# Side-chain replacements in a minibinder against a dienelactone hydrolase domain protein

The target is a dienelactone hydrolase domain-containing protein from Gammaproteobacteria.

Target sequence: MQHLVIVSDIFGLCAGFNRLAQDLAATAAVQMQLIDPYQGAAQHFADEQQAYAAYSAQCGHDIYAGQVLQALQTVLQPFELAIGFSAGASALWRALADIETSTVKQAVLFYPGQIHRHLFVTPQVPTQIIFGASEPHFALADICAQLQQKPGVGAVATPFAHGFMNPASQAFNATGYYHHSAELQQLLR

Starting 65-residue minibinder: MSKNRFGMSDEENEKFAKYMDREATKIAKKEGISKLDAVEYLYEMASEEYELNKDDPDFKFDYKD

Structure prediction before any mutation:
Amino acid sequence: MQHLVIVSDIFGLCAGFNRLAQDLAATAAVQMQLIDPYQGAAQHFADEQQAYAAYSAQCGHDIYAGQVLQALQTVLQPFELAIGFSAGASALWRALADIETSTVKQAVLFYPGQIHRHLFVTPQVPTQIIFGASEPHFALADICAQLQQKPGVGAVATPFAHGFMNPASQAFNATGYYHHSAELQQLLR
Amino acid sequence: MSKNRFGMSDEENEKFAKYMDREATKIAKKEGISKLDAVEYLYEMASEEYELNKDDPDFKFDYKD
Repeated sequence: MQHLVIVSDIFGLCAGFNRLAQDLAATAAVQMQLIDPYQGAAQHFADEQQAYAAYSAQCGHDIYAGQVLQALQTVLQPFELAIGFSAGASALWRALADIETSTVKQAVLFYPGQIHRHLFVTPQVPTQIIFGASEPHFALADICAQLQQKPGVGAVATPFAHGFMNPASQAFNATGYYHHSAELQQLLR
Repeated sequence: MSKNRFGMSDEENEKFAKYMDREATKIAKKEGISKLDAVEYLYEMASEEYELNKDDPDFKFDYKD
């Protein structure tokens, strides 16, 4: 039995996020913890604008990072893999700097849009960062170069847009979704 | 009964969100940026204003309904 934690983007617990969780659980015996900004309440946002407004008013970047850290610190068993998406990837990045090294074996962060504000921290565990082709708030090549200098940190760009892993996003890309889902599944074996 | 992160009830937040949506549309058109970028900008400004004023018991966001 492998333990997996997944930290949602601003869409929270939605059909797209649940589909990803189901796909990852289909190939191995996994016990899964899902973290979202809305206290576990299912969400049905019409677009990113609605989702961001709700995220900002109900949670925000600092609270979400604190919630992720607390969740990682309260489990009795280590996680084999921690995965974060967008705002959840940024929250997980911040939390990984403050955990004990035995808490999480490795982490994968998809398109963390706020990571440029937290470059001074270093995660305590091996961390791979998978960006889209660009980010609106920073020059991706420069940020990747800085991240690659940190011990245990990898960073790569993909040809896909920010949000490509979530069917609820306008950026969803099926090729990117299936490719990276398969890579995640291999980490659980 | 419960209040959100900004100290607003559900009813207050509904009015605030409608105001922010209208302002984001205006800013996106005026500045030639996406509506999502305008929403992010406005909510970041609201977050900063809240943090500067959260200890003032009389603080309320000043918005036009």

The site centers on the target's helical stretch from Glu48 to Cys59, with the loop residue His137 nearby. The binder meets it with an N-terminal loop and its second helix. All structures here, and all gains, losses and ties, are computed estimates rather than measurements. Each variant is compared with the parent sequence, the best design up to that point.

## E40D

Problem: Does E40D hurt the binder's predicted binding?

Solution: Yes, severely. Glu40, in the binder's second helix, rests against the target's Tyr52 and hydrogen-bonds to its His137. With aspartate, no reliable complex emerges. The acid is retained, so the shorter reach may be responsible.

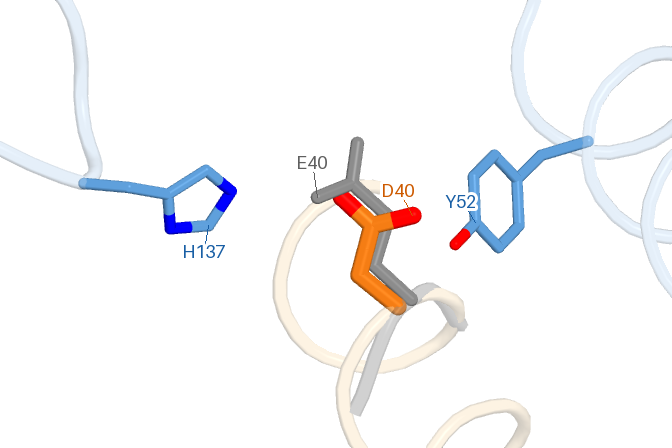
E40D near target Tyr52 and His137, with the variant overlaid on the parent's pose (old side chain gray, new orange, target residues blue). The close-ups each come from a single predicted structure, whose polar contacts are dashed; some don't hold up in repeat predictions, and the text doesn't count them.

## F6R

Problem: Is modelled binding impaired by F6R?

Solution: Yes, greatly. The binder's loop residue Phe6 lies against the target's Ser56 and Ala57, whereas the arginine variant cannot be placed with confidence. A flexible, charged chain probably suits these small, uncharged residues poorly.

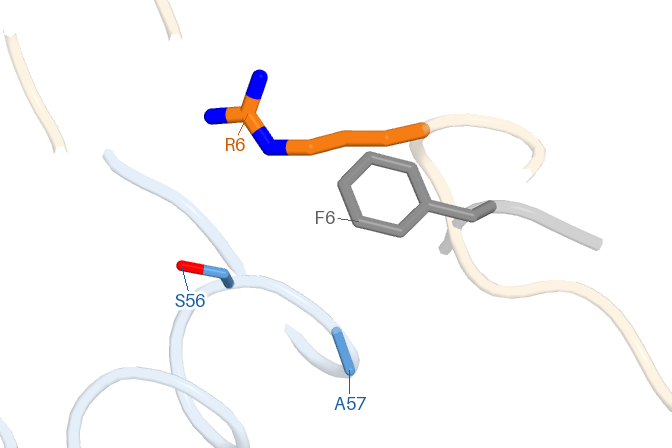
F6R beside target Ser56 and Ala57.

## Y43Q

Problem: Tell me whether Y43Q affects how the binder binds the target.

Solution: It seems to: predicted binding weakens sharply. Tyr43, in the binder's second helix, covers the target's Tyr52, Ala53 and Ser56. Glutamine leaves the binding arrangement uncertain, suggesting that this patch needs the broad ring.

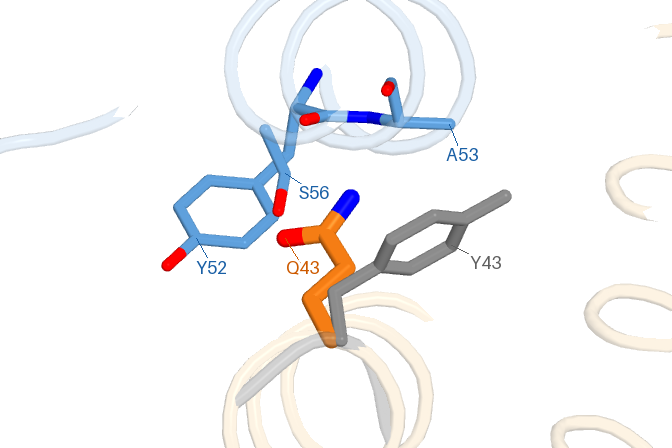
Y43Q near target Tyr52, Ala53 and Ser56, with the variant overlaid on the parent's pose.

## V39L

Problem: Could you estimate whether V39L strengthens, weakens or preserves binding?

Solution: It weakens binding, by this estimate. Val39, in the binder's second helix, touches the target's Gln49 and Tyr52. Leucine keeps only Gln49, and the binder's Leu36 loses its own contact with that residue. The larger side chain may disturb a close fit.

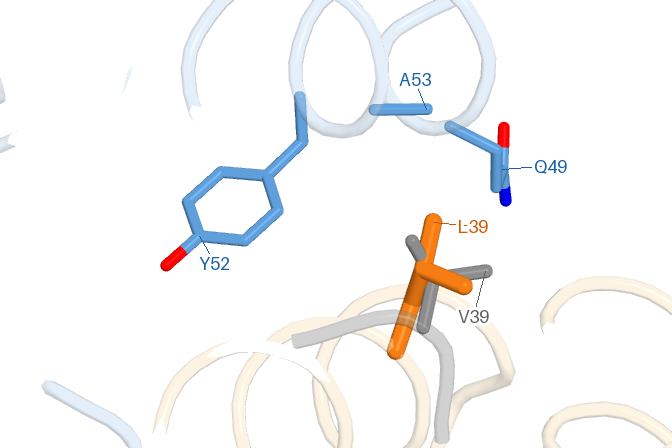
V39L with target Gln49, Tyr52 and Ala53.

## L36E

Problem: Would L36E leave the binder binding any differently from the parent sequence?

Solution: Yes, far more weakly in the prediction. Leu36, in the binder's second helix, nestles against the target's Glu48 and Gln49. Glutamate trades that packing for a negative charge near Glu48, likely adding repulsion. Elsewhere, binder Glu40 gains packing against target His137, while binder Arg5 leaves target Ile63.

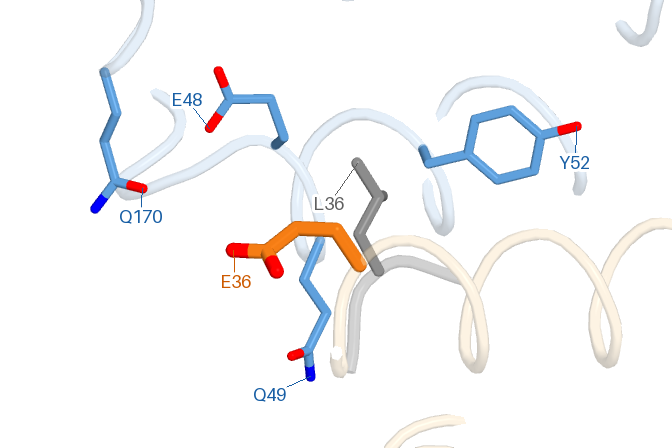
L36E with target Glu48, Gln49, Tyr52 and Gln170.

## E44D

Problem: Does E44D hurt predicted binding?

Solution: No, it helps, and this variant becomes the parent sequence. Glu44, in the binder's second helix, forms a salt bridge with the target's Arg117; aspartate instead hydrogen-bonds to the target's Tyr52. The shorter acid may fit better there, but the contacts do not fully explain the gain. The binder also loses Arg5's contact with Ile63, Val39's with Tyr52 and Glu40's hydrogen bond to His137.

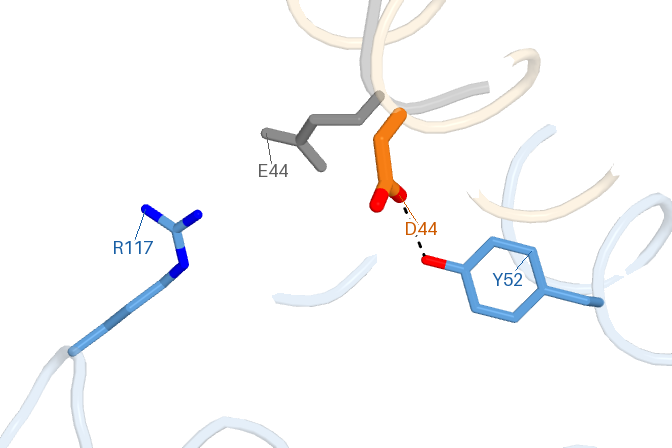
E44D with target Tyr52 and Arg117.

## E40Q

Problem: Is modelled binding impaired by E40Q?

Solution: No, it is essentially preserved, and the parent sequence keeps Glu40. Like glutamate, the binder's Gln40 leans on the target's Tyr52, and it restores the hydrogen bond to target His137. Together with E40D, tested before E44D was adopted, this suggests that length matters more than charge here.

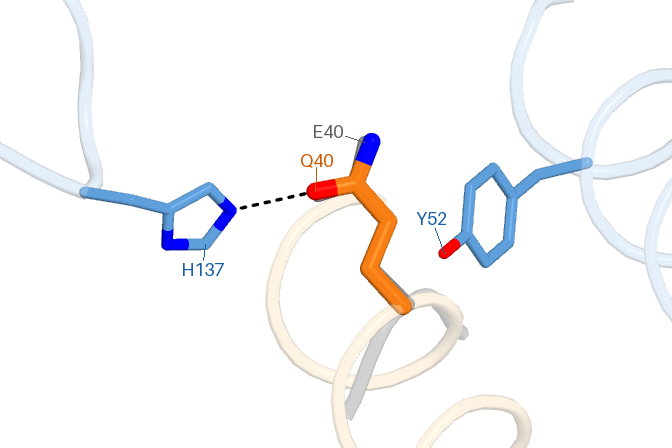
E40Q with target Tyr52 and His137.

## F6M

Problem: Tell me whether F6M affects how the binder binds.

Solution: It seems to: computed binding weakens. The binder's Met6 retains phenylalanine's contacts with the target's Ser56 and Ala57. The binder even adds contacts from Arg5 to Ala57, Val39 to Tyr52 and Glu40 to His137. These cannot explain the decline; perhaps a rigid, flat ring covers the surface better.

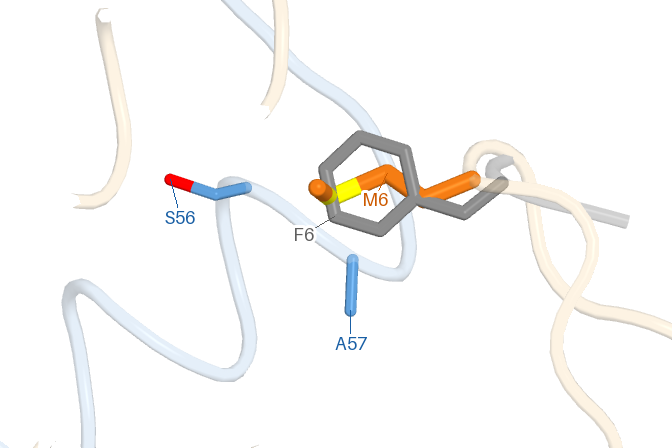
F6M beside target Ser56 and Ala57.

## L36K

Problem: What is your best estimate: does L36K strengthen, weaken or preserve binding?

Solution: It weakens binding greatly, by this estimate. The binder's Leu36 packs against the target's Glu48 and Gln49, but lysine yields no trustworthy placement. A charge opposite to that of Glu48 apparently cannot substitute for leucine's nonpolar bulk.

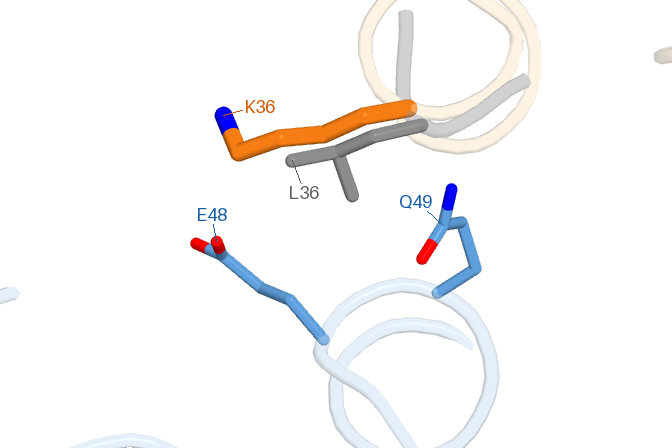
L36K near target Glu48 and Gln49.

## V39L in the E44D background

Problem: Would V39L leave the binder binding any differently from the current parent sequence?

Solution: Yes, it is expected to bind much more weakly. Both valine and leucine touch the target's Gln49, and the binder's Arg5 gains packing and a hydrogen bond with the backbone of target Cys59. The contacts leave the drop unexplained, but both backgrounds favor the smaller valine.

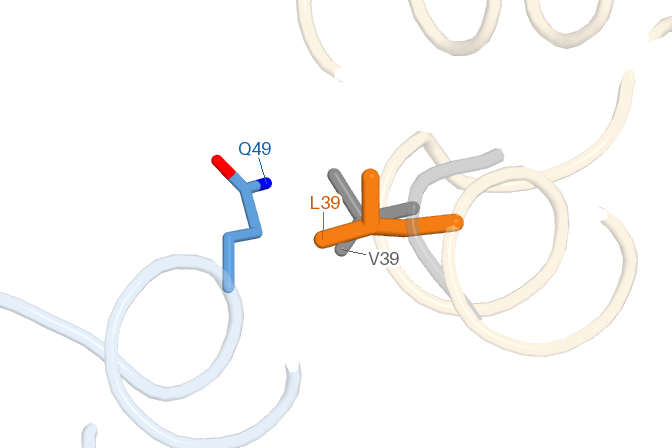
V39L beside target Gln49.

## L36R

Problem: Does L36R hurt predicted binding?

Solution: Yes, though less than L36K does. The binder's Arg36 keeps leucine's contact with the target's Glu48 but loses Gln49. Again, a long, positive side chain seems a poorer fit than a branched, nonpolar one.

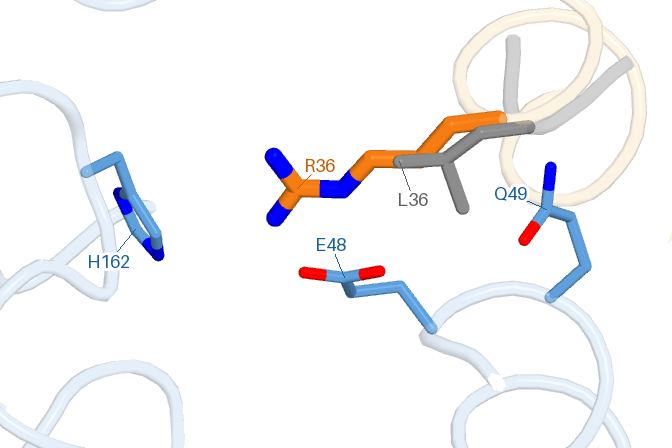
L36R with target Glu48, Gln49 and His162.

## R5H

Problem: Is modelled binding impaired by R5H?

Solution: Yes, heavily. The binder's loop residue Arg5 hydrogen-bonds to the backbone of target Ser56, pairs backbone to backbone with Ala57 and touches Gln58. Histidine keeps the Ala57 and Gln58 contacts and adds Ile63, but loses the Ser56 bond, perhaps for lack of reach. Binder Lys35 also leaves target Gln49, while binder Glu40 regains its bond to target His137.

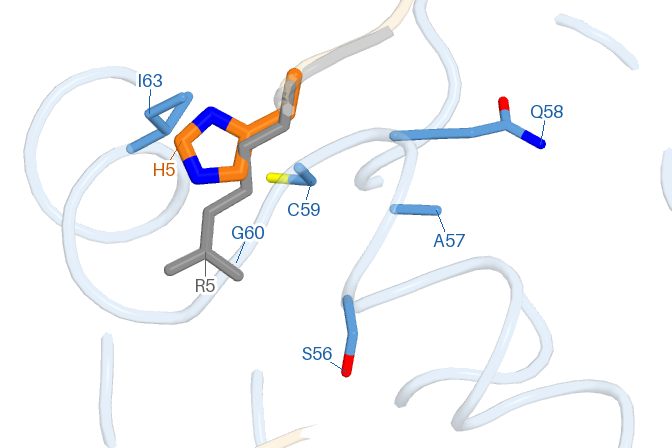
R5H with target Ser56, Ala57, Gln58, Cys59, Gly60 and Ile63.

## L36N

Problem: Tell me whether L36N affects how the binder binds.

Solution: It seems to: predicted binding falls steeply. The binder's Asn36 hydrogen-bonds to the target's Glu48 and Gln49 but, unlike leucine, packs only against Glu48. Binder Lys35 loses Gln49, while Arg5 and Glu40 gain bonds to the target's Cys59 backbone and His137, respectively. Added hydrogen bonds apparently do not repay the loss of nonpolar packing.

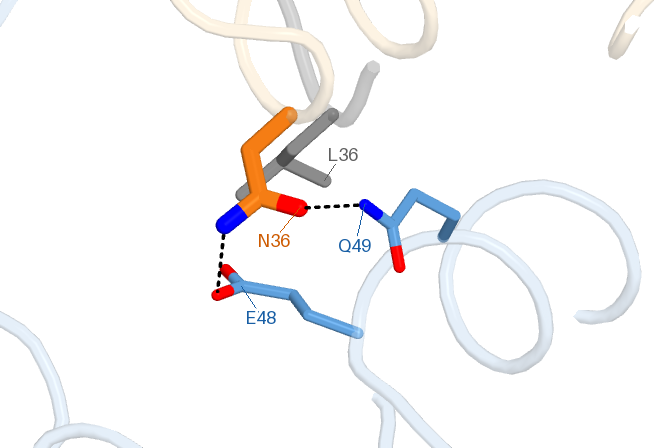
L36N with target Glu48 and Gln49.

## N13Y

Problem: Could you estimate whether N13Y strengthens, weakens or preserves binding?

Solution: It strengthens binding, by this estimate, and joins E44D in the parent sequence. Asn13, in the binder's first helix, only grazes the target's Ala57. Tyrosine packs against that residue and hydrogen-bonds to the backbone of target Ala54, while binder Glu40 recovers its bond to target His137. The ring probably bridges a gap, covering a small nonpolar side chain while delivering its hydroxyl to the backbone.

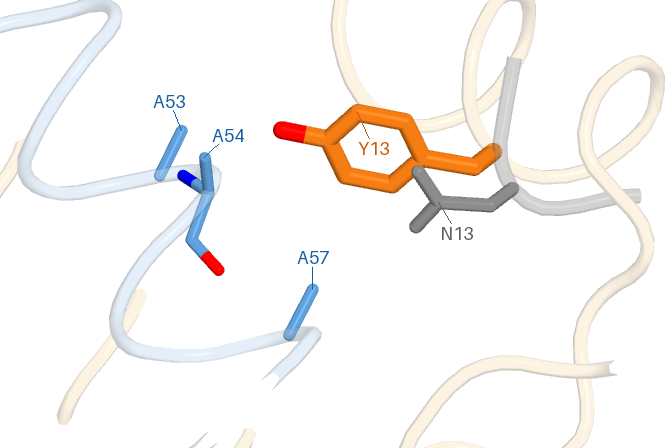
N13Y with target Ala53, Ala54 and Ala57.

## F6L

Problem: Would F6L leave the binder binding any differently from the parent sequence?

Solution: Yes, far more weakly in the model. The binder adopts another pose, in which Leu6 merely brushes the target's His179 rather than covering Ser56 and Ala57 as phenylalanine does. Hydrophobicity alone seems insufficient here.

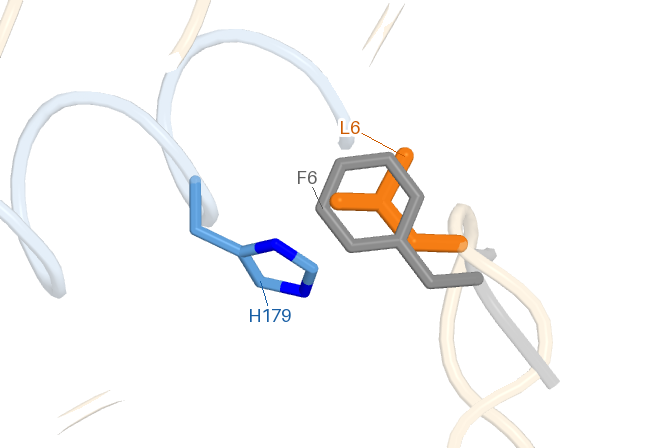
F6L near target His179, with the parent binder overlaid on the new pose.

## What the target wants from a binder

The best design carries E44D and N13Y. It is predicted to bind better than the start, with a confidently modelled interface.

Final sequence: MSKNRFGMSDEEYEKFAKYMDREATKIAKKEGISKLDAVEYLYDMASEEYELNKDDPDFKFDYKD

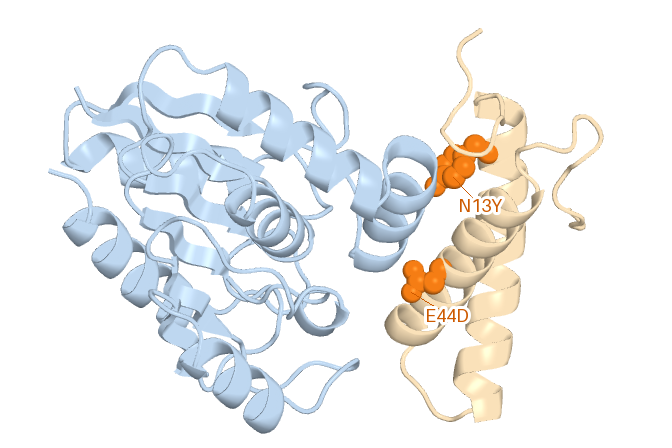
The final complex, with the target pale blue, the binder pale orange and the side chains that differ from the start as orange spheres.

The predictions favor aromatic rings over the target's stretch from Tyr52 to Ala57, supplied by the binder's Phe6, Tyr13 and Tyr43. Against the target's Glu48 and Gln49, they favor the nonpolar Leu36 and compact Val39. The preferred polar residues on the binder are Arg5, reaching the backbone of target Ser56; glutamate or glutamine at position 40, reaching His137; and the short Asp44, bonding to Tyr52.

They argue against giving up the rings at binder positions 6 and 43, putting charged or polar residues at 36, enlarging Val39 to leucine, or shortening the side chains at 5 and 40. Extra hydrogen bonds or an opposite charge do not by themselves improve predicted binding, so side-chain shape and reach appear to be the better guides.